# Designing a minibinder against a Sphingomonadales chaperone-domain protein

The target is a protein from Sphingomonadales that contains a ubiquinol-cytochrome c chaperone domain. The site is mostly helical, mixing hydrophobic side chains and glycines with charged residues.

Target sequence: MSFFSKIFSRDNPNAKMQPLYDAIVSEGRQLGWYEEAQVPDSLDGRFDMIAAIFSLVLIRLEKDEERGQEIAWLTEIFIQDMDGQLRQIGIGDMIVGKHVGRIIGALGGRVGAYRDALQQDADLREAIVRNIFRGEKPDDAALDILASRLSAYHAALQDRETDAIVAGQLPDSGRAA

Starting minibinder, 74 residues: DKEEKLEEIEKLKEELKAKLKEKAEKDGDIGDEEYEGKLFFVEIFFKKLKSQARTGDPDVTVSARELLKFFLNN

This is the structural model for those sequences.
């Protein structure tokens, strides 16, 4: 049994965060990201969008020190989902830990990049090109759409109550009326 | 008791952070986004363990050692 399974296989109190995790995945799968913002409709692009929504939710929740447990539970579910997907495609116990370790590092880097861009003075477009387009800059119109929608999604998260977010009540994909 | 467990959790967290820094320096990637990303989640998971210690979870120090082992080996 993998080392990581031992940590997460006890009584599973993180199940309380499953509705929020499912909502994050659902938001990252909204067609507009791919059709209108031209995020690549590939395994990588789908992962990158889900990771972006996850990052924005963490940035919203980390401001409340009382929510550290929920953030940890949400992250555990994400890691368990990635671990399960890797095992389903045949990644064995001996190397799954290295893949999961790499995913954890990459995810934390994205949270930092999006935080710096959305809450400080770093360049959101640069973060998007690096983390969603993987260094291959899209045309300016697509980048404008994605940057605008992620900024709007971030603002919408700020306006929503923490308890609602924890319960899985996320804003729509940043498509304004 | 709870205070002893909280102190041990903090000690293990600081040990892990120091060892991760050493690994990042040996690999030559100062400011590596992966290293900083791992540190972010180390803080999150150890904060969870401290919260569990405060509510009386009996296995928090075992969990802390398993997290340290995972991050150092992966």
């Amino acid at each position: 049994m993998s080392f990581f399974s031992k940590i997460f296989s006890r009584d599973n109190p993180n199940a309380k965060m499953q509705p929020l995790y499912d909502a994050i995945v659902s938001e990252g799968r909204q067609l507009g990201w791919y059709e209108e913002a031209q995020v690549p409709d590939s395994l990588d692009g789908r992962f990158d969008m889900i990771a972006a929504i996850f990052s924005l939710v963490l940035i919203r929740l980390e401001k409340d020190e009382e929510r550290g447990q929920e953030i940890a539970w949400l992250t555990e579910i994400f890691i368990q989902d990635m671990d399960g997907q890797l095992r389903q495609i045949g990644i064995g116990d001996m190397i799954v830990g290295k893949h999961v370790g790499r995913i954890i590092g990459a995810l934390g880097g994205r949270v930092g990049a999006y935080r710096d861009a959305l809450q400080q003075d770093a360049d959101l477009r640069e973060a998007i090109v690096r983390n969603i387009f993987r260094g291959e800059k899209p045309d300016d119109a697509a980048l404008d759409i994605l940057a605008s929608r992620l900024s709007a999604y971030h603002a919408a998260l700020q306006d929503r109550e923490t308890d609602a977010i924890v319960a899985g009540q996320l804003p729509d994909s940043g498509r304004a009326a | 008791d709870k205070e002893e467990k909280l102190e041990e959790i903090e000690k293990l967290k600081e040990e892990l952070k120091a060892k991760l820094k050493e690994k990042a320096e040996k690999d030559g990637d100062i400011g590596d986004e992966e290293y900083e990303g791992k540190l972010f989640f180390v803080e999150i998971f150890f904060k969870k363990l401290k919260s569990q210690a405060r509510t009386g979870d009996p296995d928090v120090t075992v969990s802390a050692r398993e997290l340290l082992k995972f991050f150092l080996n992966n």

The binder faces this site with its second and third helices. Every structure here is predicted, and every outcome is inferred from those structures rather than measured. Each step mutates the parent sequence, meaning the best design so far, and is compared with it.

## Step 1: E34->D

Binder E34, in helix 2, rests against target G105. Shortening it to aspartate lowers predicted affinity, so the parent sequence stays. D34 still reaches G105, but binder F45 loses touch with target I79. The local contacts offer no clear explanation.

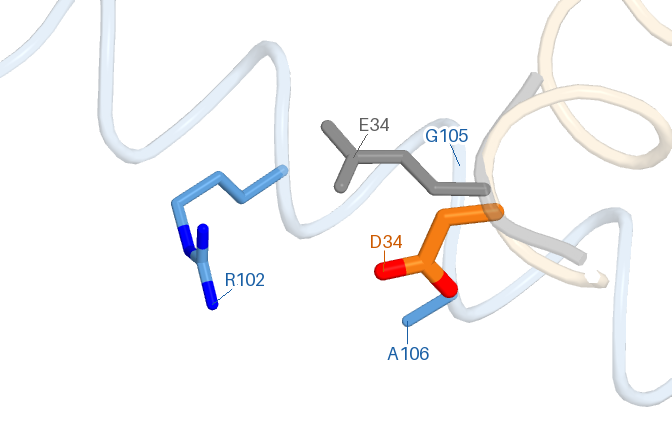
E34->D near target R102, G105 and A106, with the old side chain gray, the new one orange and target residues blue. Throughout, dashed lines are the polar contacts of just the one model drawn; the text follows the consensus of the predictions, so the two can differ.

## Step 2: Q52->I and K69->F

Neither Q52 in binder helix 2 nor K69 in helix 3 makes lasting contact with the target. Predicted affinity is lower with the pair, and both are dropped. I52 only grazes target I7, F69 finds no stable partner, and binder K48 loses its salt bridge to target E76. The added hydrophobic surface seems to buy little.

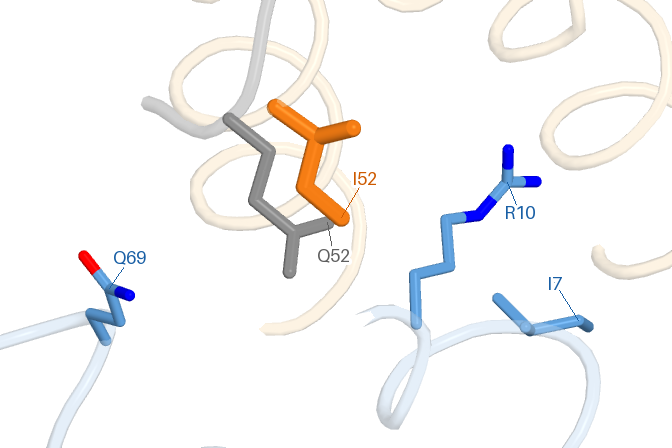
Q52->I with target I7, R10 and Q69.

## Step 3: F45->Y

F45, in binder helix 2, lies against target T75 and I79. Adding a hydroxyl makes predicted affinity far lower, and phenylalanine stays. The complex cannot be modelled reliably, so the reason is a guess: this largely nonpolar patch may offer the hydroxyl neither room nor a partner.

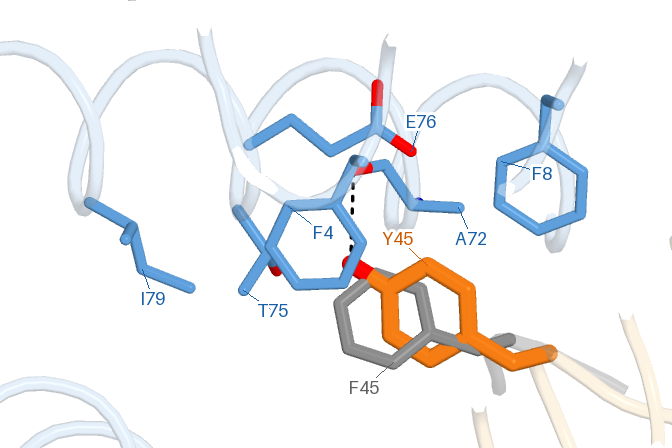
F45->Y among target F4, F8, T75, E76 and I79.

## Step 4: E66->A

Binder E66, in helix 3, touches target F3 and I7. Predicted affinity is essentially unchanged with alanine, and the parent sequence is retained. A66 keeps only I7. Elsewhere, binder L67 gains target F8 while binder F40 loses target L58. The glutamate's charge appears dispensable.

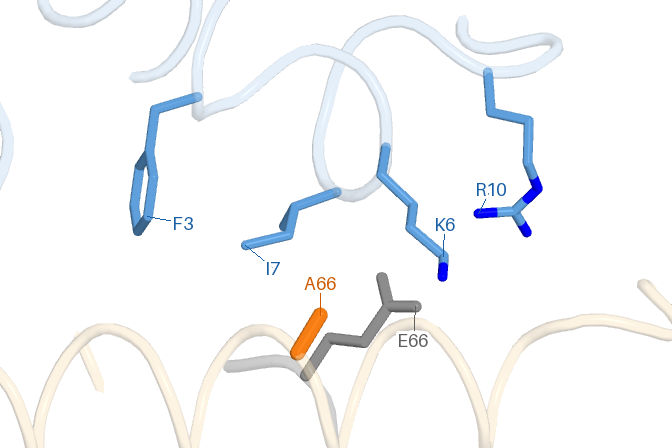
E66->A beside target F3, K6, I7 and R10.

## Step 5: G37->N

G37, in binder helix 2, brushes target I104, G105, G108 and G109. Asparagine gives lower predicted affinity and is not kept. No trustworthy binding geometry emerges. Glycines let helices approach closely, so a side chain here may push the two apart.

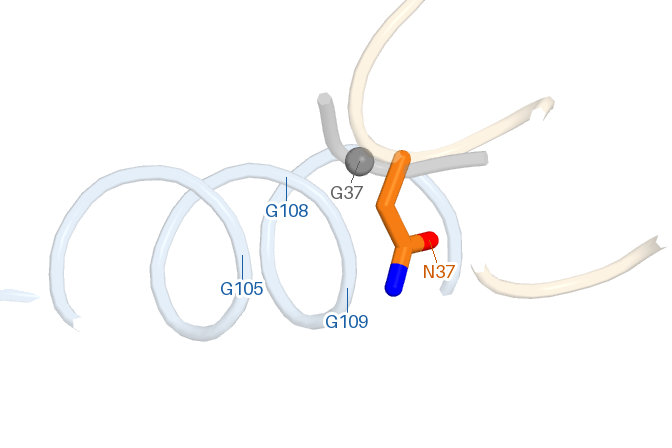
G37->N opposite target G105, G108 and G109.

## Step 6: F41->M and K48->R

Both positions are in binder helix 2. F41 contacts target L58, T75, I104, L107 and G108, while K48 lies against target A72 and forms a salt bridge with E76. Predicted affinity is higher, and the double mutant becomes the parent sequence.

M41 keeps the ring's partners except L58. R48 retains the lysine's contacts, adds target F8 and Q69, and hydrogen-bonds to N12. Binder F45, L49 and S51 also engage target E76, F8 and Q69, respectively. Flexible methionine may let the helix settle, or arginine's reach may help; this step cannot separate them.

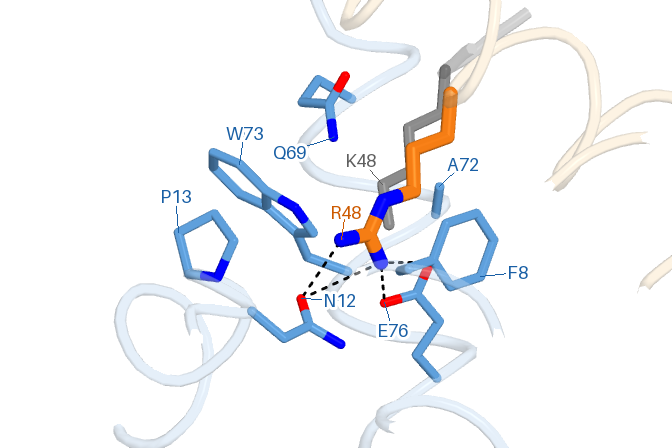
K48->R with target F8, N12, Q69, A72 and E76.

## Step 7: G37->D

Binder G37, lightly touching target I104 and the neighboring glycines, now becomes aspartate. The result is far lower predicted affinity, so glycine remains. As with asparagine, the model finds no convincing placement. Crowding would explain both results, and burying a charge could add to the cost.

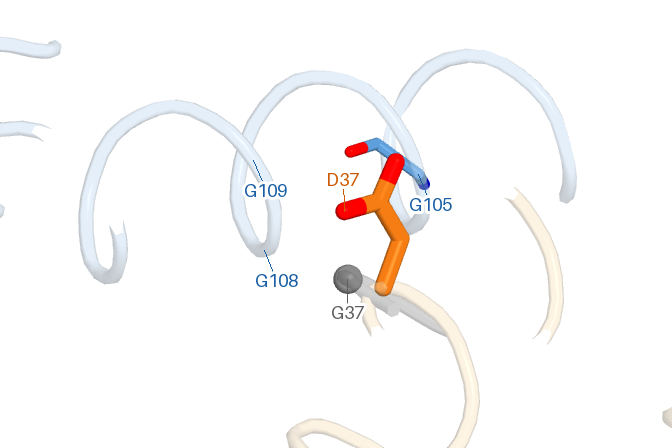
G37->D facing target G105, G108 and G109.

## Step 8: R48->I and F70->L

Binder R48 touches target F8, Q69 and A72 and makes polar bonds to N12 and E76. F70, in binder helix 3, covers target F3, G97, V100, G101 and I104. Predicted affinity falls sharply, and the pair is discarded. The binder's position becomes uncertain. Isoleucine cannot form a salt bridge and leucine offers less surface than a ring, so either could be responsible.

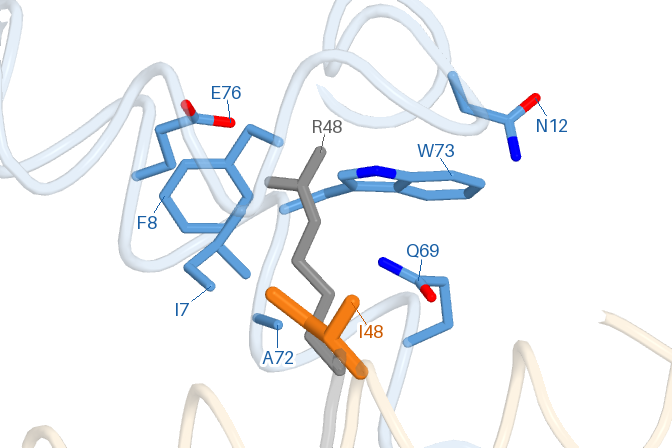
R48->I near target F8, N12, Q69, A72 and E76.

## Step 9: F40->Y

F40, in binder helix 2, sits against target L58 and V111. With tyrosine, predicted affinity is higher, and this mutation is carried forward. Y40 preserves both hydrophobic contacts and adds a hydrogen bond to target E62. Compare step 3: the same hydroxyl probably pays off here because an acceptor lies within reach.

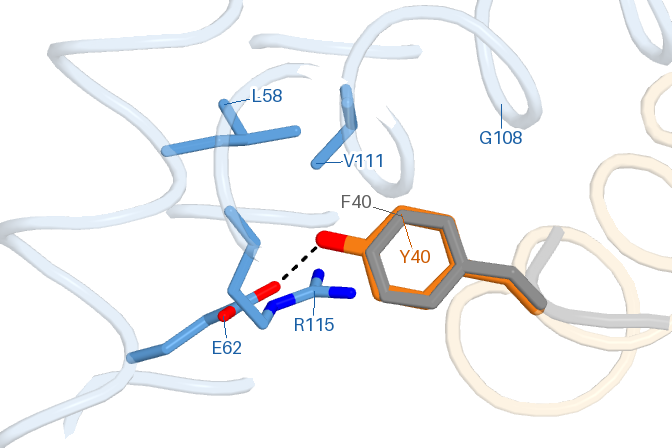
F40->Y with target L58, E62, V111 and R115.

## Step 10: E33->K and F70->Y

E33, in binder helix 2, touches target G109 and forms a salt bridge with R130. Binder F70 contacts target F3, F4, G97, V100, G101 and I104. Together the mutations lower predicted affinity, leaving the parent sequence in place.

K33 pairs with target D116 instead. Y70 hydrogen-bonds to the backbone of target G97 and G101 but loses V100, and binder E66 touches target F3. The new polar bonds apparently do not repay what is lost, though the cost cannot be assigned to either mutation.

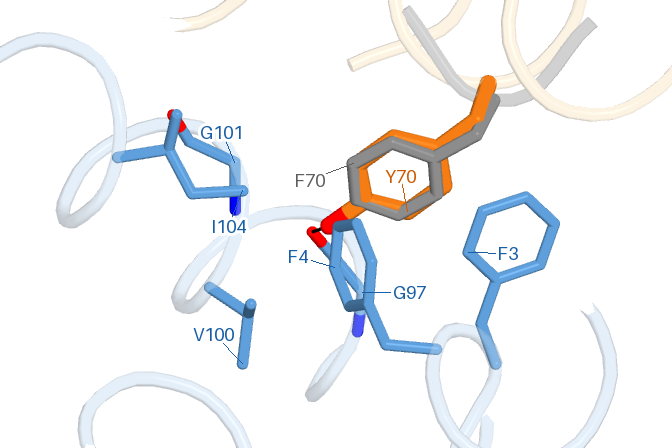
F70->Y among target F3, F4, G97, V100, G101 and I104.

## Step 11: E33->Q and R48->K

Binder E33 still meets target G109 and R130, and binder R48 meets target F8, N12, A72 and E76. This combination has higher predicted affinity and becomes the parent sequence.

Q33 keeps G109 and trades the salt bridge for hydrogen bonds to target R130 and N131. K48 holds N12, A72 and the E76 salt bridge, although it loses F8 in this model and binder F45 slips off E76. Glutamine's amide, which both donates and accepts hydrogen bonds, is a plausible source of the gain, but it is not tested alone.

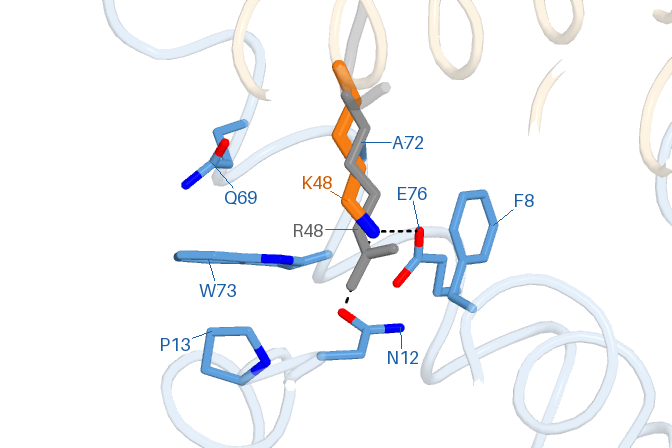
R48->K beside target F8, N12, A72 and E76.

## Step 12: S51->I and E66->K

S51, in binder helix 2, makes only glancing contact with target Q69, and binder E66 leans on target I7. Predicted affinity rises, and both mutations join the parent sequence.

I51 nestles against target G68 and Q69. K66 keeps I7 and hydrogen-bonds to the backbone of target K6. Binder F45 regains target E76, and binder D59 reaches target S9. Fuller packing and the added bond may both contribute.

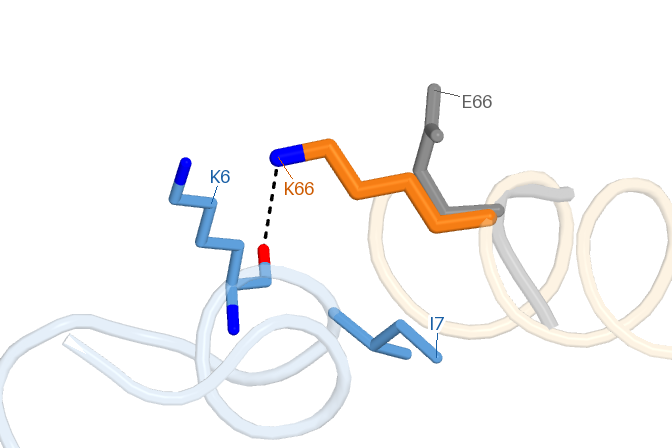
E66->K next to target K6 and I7.

## Step 13: K48->Q

In the current parent sequence, K48 touches target F8, A72 and W73, hydrogen-bonds to N12 and pairs with E76. Glutamine brings lower predicted affinity, so lysine stays. Q48 keeps only F8 and A72, while binder F45, I51 and D59 lose target E76, G68 and S9, respectively. This single mutation suggests that a long, positive side chain steadies the surrounding interface.

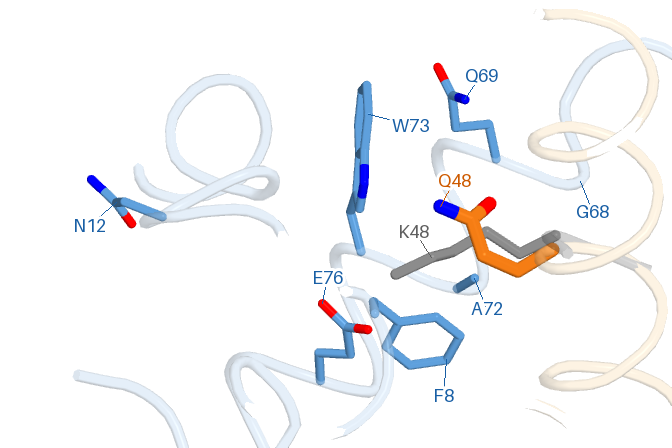
K48->Q with target F8, N12, A72, W73 and E76.

## Step 14: Q33->L and F71->L

Binder Q33 touches target G109 and hydrogen-bonds to R130 and N131, while F71 in binder helix 3 rests on target I104. Predicted affinity is lower for the two leucines, and neither is kept. L33 touches only R130, without hydrogen bonds. L71 still meets I104, but binder F70 loses target F4 and I104. Lost polar bonds, weaker support for F70, or both could explain the decline.

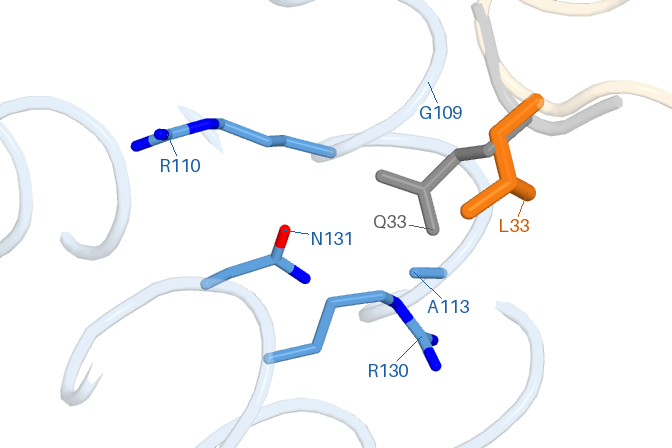
Q33->L near target G109, R130 and N131.

## Step 15: M41->G and L67->R

Binder M41 fits against target T75, I104, L107 and G108. L67, in binder helix 3, contacts target F4, I7 and F8. Far lower predicted affinity follows, and the parent sequence stands.

G41 scarcely reaches I104, and R67 abandons the hydrophobic cluster for target K6. Binder L49, I51 and D59 lose contacts too. The pair probably leaves a cavity at one site and brings a charge to a nonpolar patch at the other.

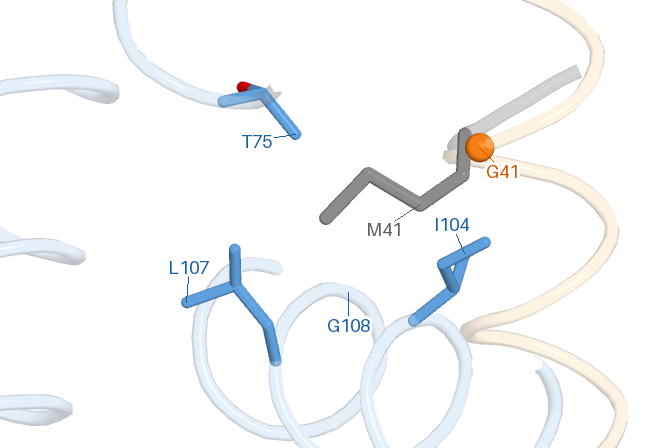
M41->G with target T75, I104, L107 and G108.

## Step 16: M41->V and K48->R

Binder M41 spans target T75, I104, L107 and G108, and binder K48 engages target F8, N12, A72, W73 and E76. Predicted affinity is lower, so both mutations are set aside.

V41 reaches only I104, whereas R48 retains the N12 and E76 bonds. Binder D59 loses target S9, and binder F70 loses target G101. Since arginine served in earlier parent sequences, the short, branched valine is the likelier cause, although it is not isolated.

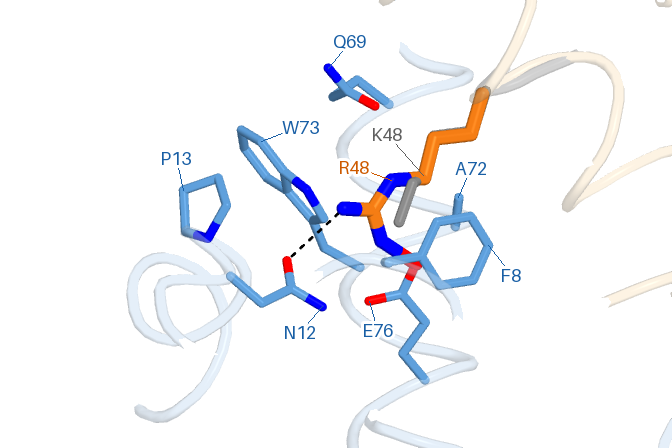
K48->R among target F8, N12, A72, W73 and E76.

## The resulting design

The best design comes from step 12. It carries E33->Q, F40->Y, F41->M, S51->I and E66->K, with position 48 back at lysine. Its predicted affinity is far higher than that of the starting design, and its interface is modelled with confidence.

Final sequence: DKEEKLEEIEKLKEELKAKLKEKAEKDGDIGDQEYEGKLYMVEIFFKKLKIQARTGDPDVTVSARKLLKFFLNN

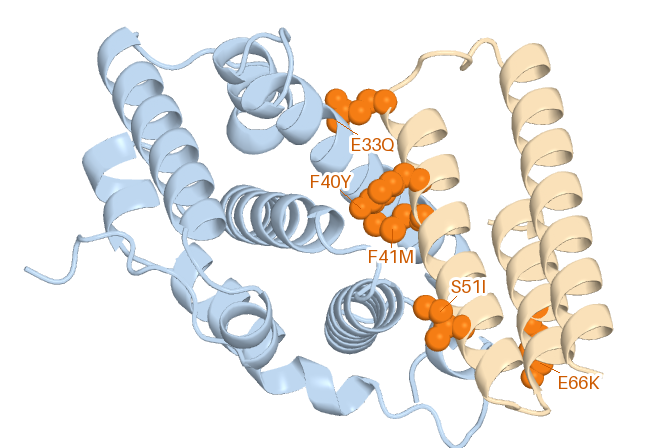
The final complex, with the target pale blue, the binder pale orange and side chains that differ from the start as orange spheres.

## What this target wants from a binder

The predictions favor a hydrophobic center with polar bonds around it. Binder position 41 suits a long nonpolar side chain reaching target T75, I104 and L107. Binder F45, L67 and F70 cover the target's hydrophobic surface, including F4, I7, F8, I79 and I104. Glycine is preferred at binder position 37, opposite the target's glycine-rich helix.

Around this center, the clearest predicted preferences are binder Y40, which bonds to target E62, and a positive side chain at binder position 48 for target E76 and N12. Binder Q33, I51 and K66 also belong to the favored design, but each arrives with another mutation, so their individual value is uncertain.

The models argue against asparagine or aspartate at binder position 37, aspartate at 34, tyrosine at 45 and a neutral residue at 48. On evidence from paired mutations, they also discourage a short side chain at 41, a charge at 67, replacing F70, and adding hydrophobic groups that have little target surface to touch.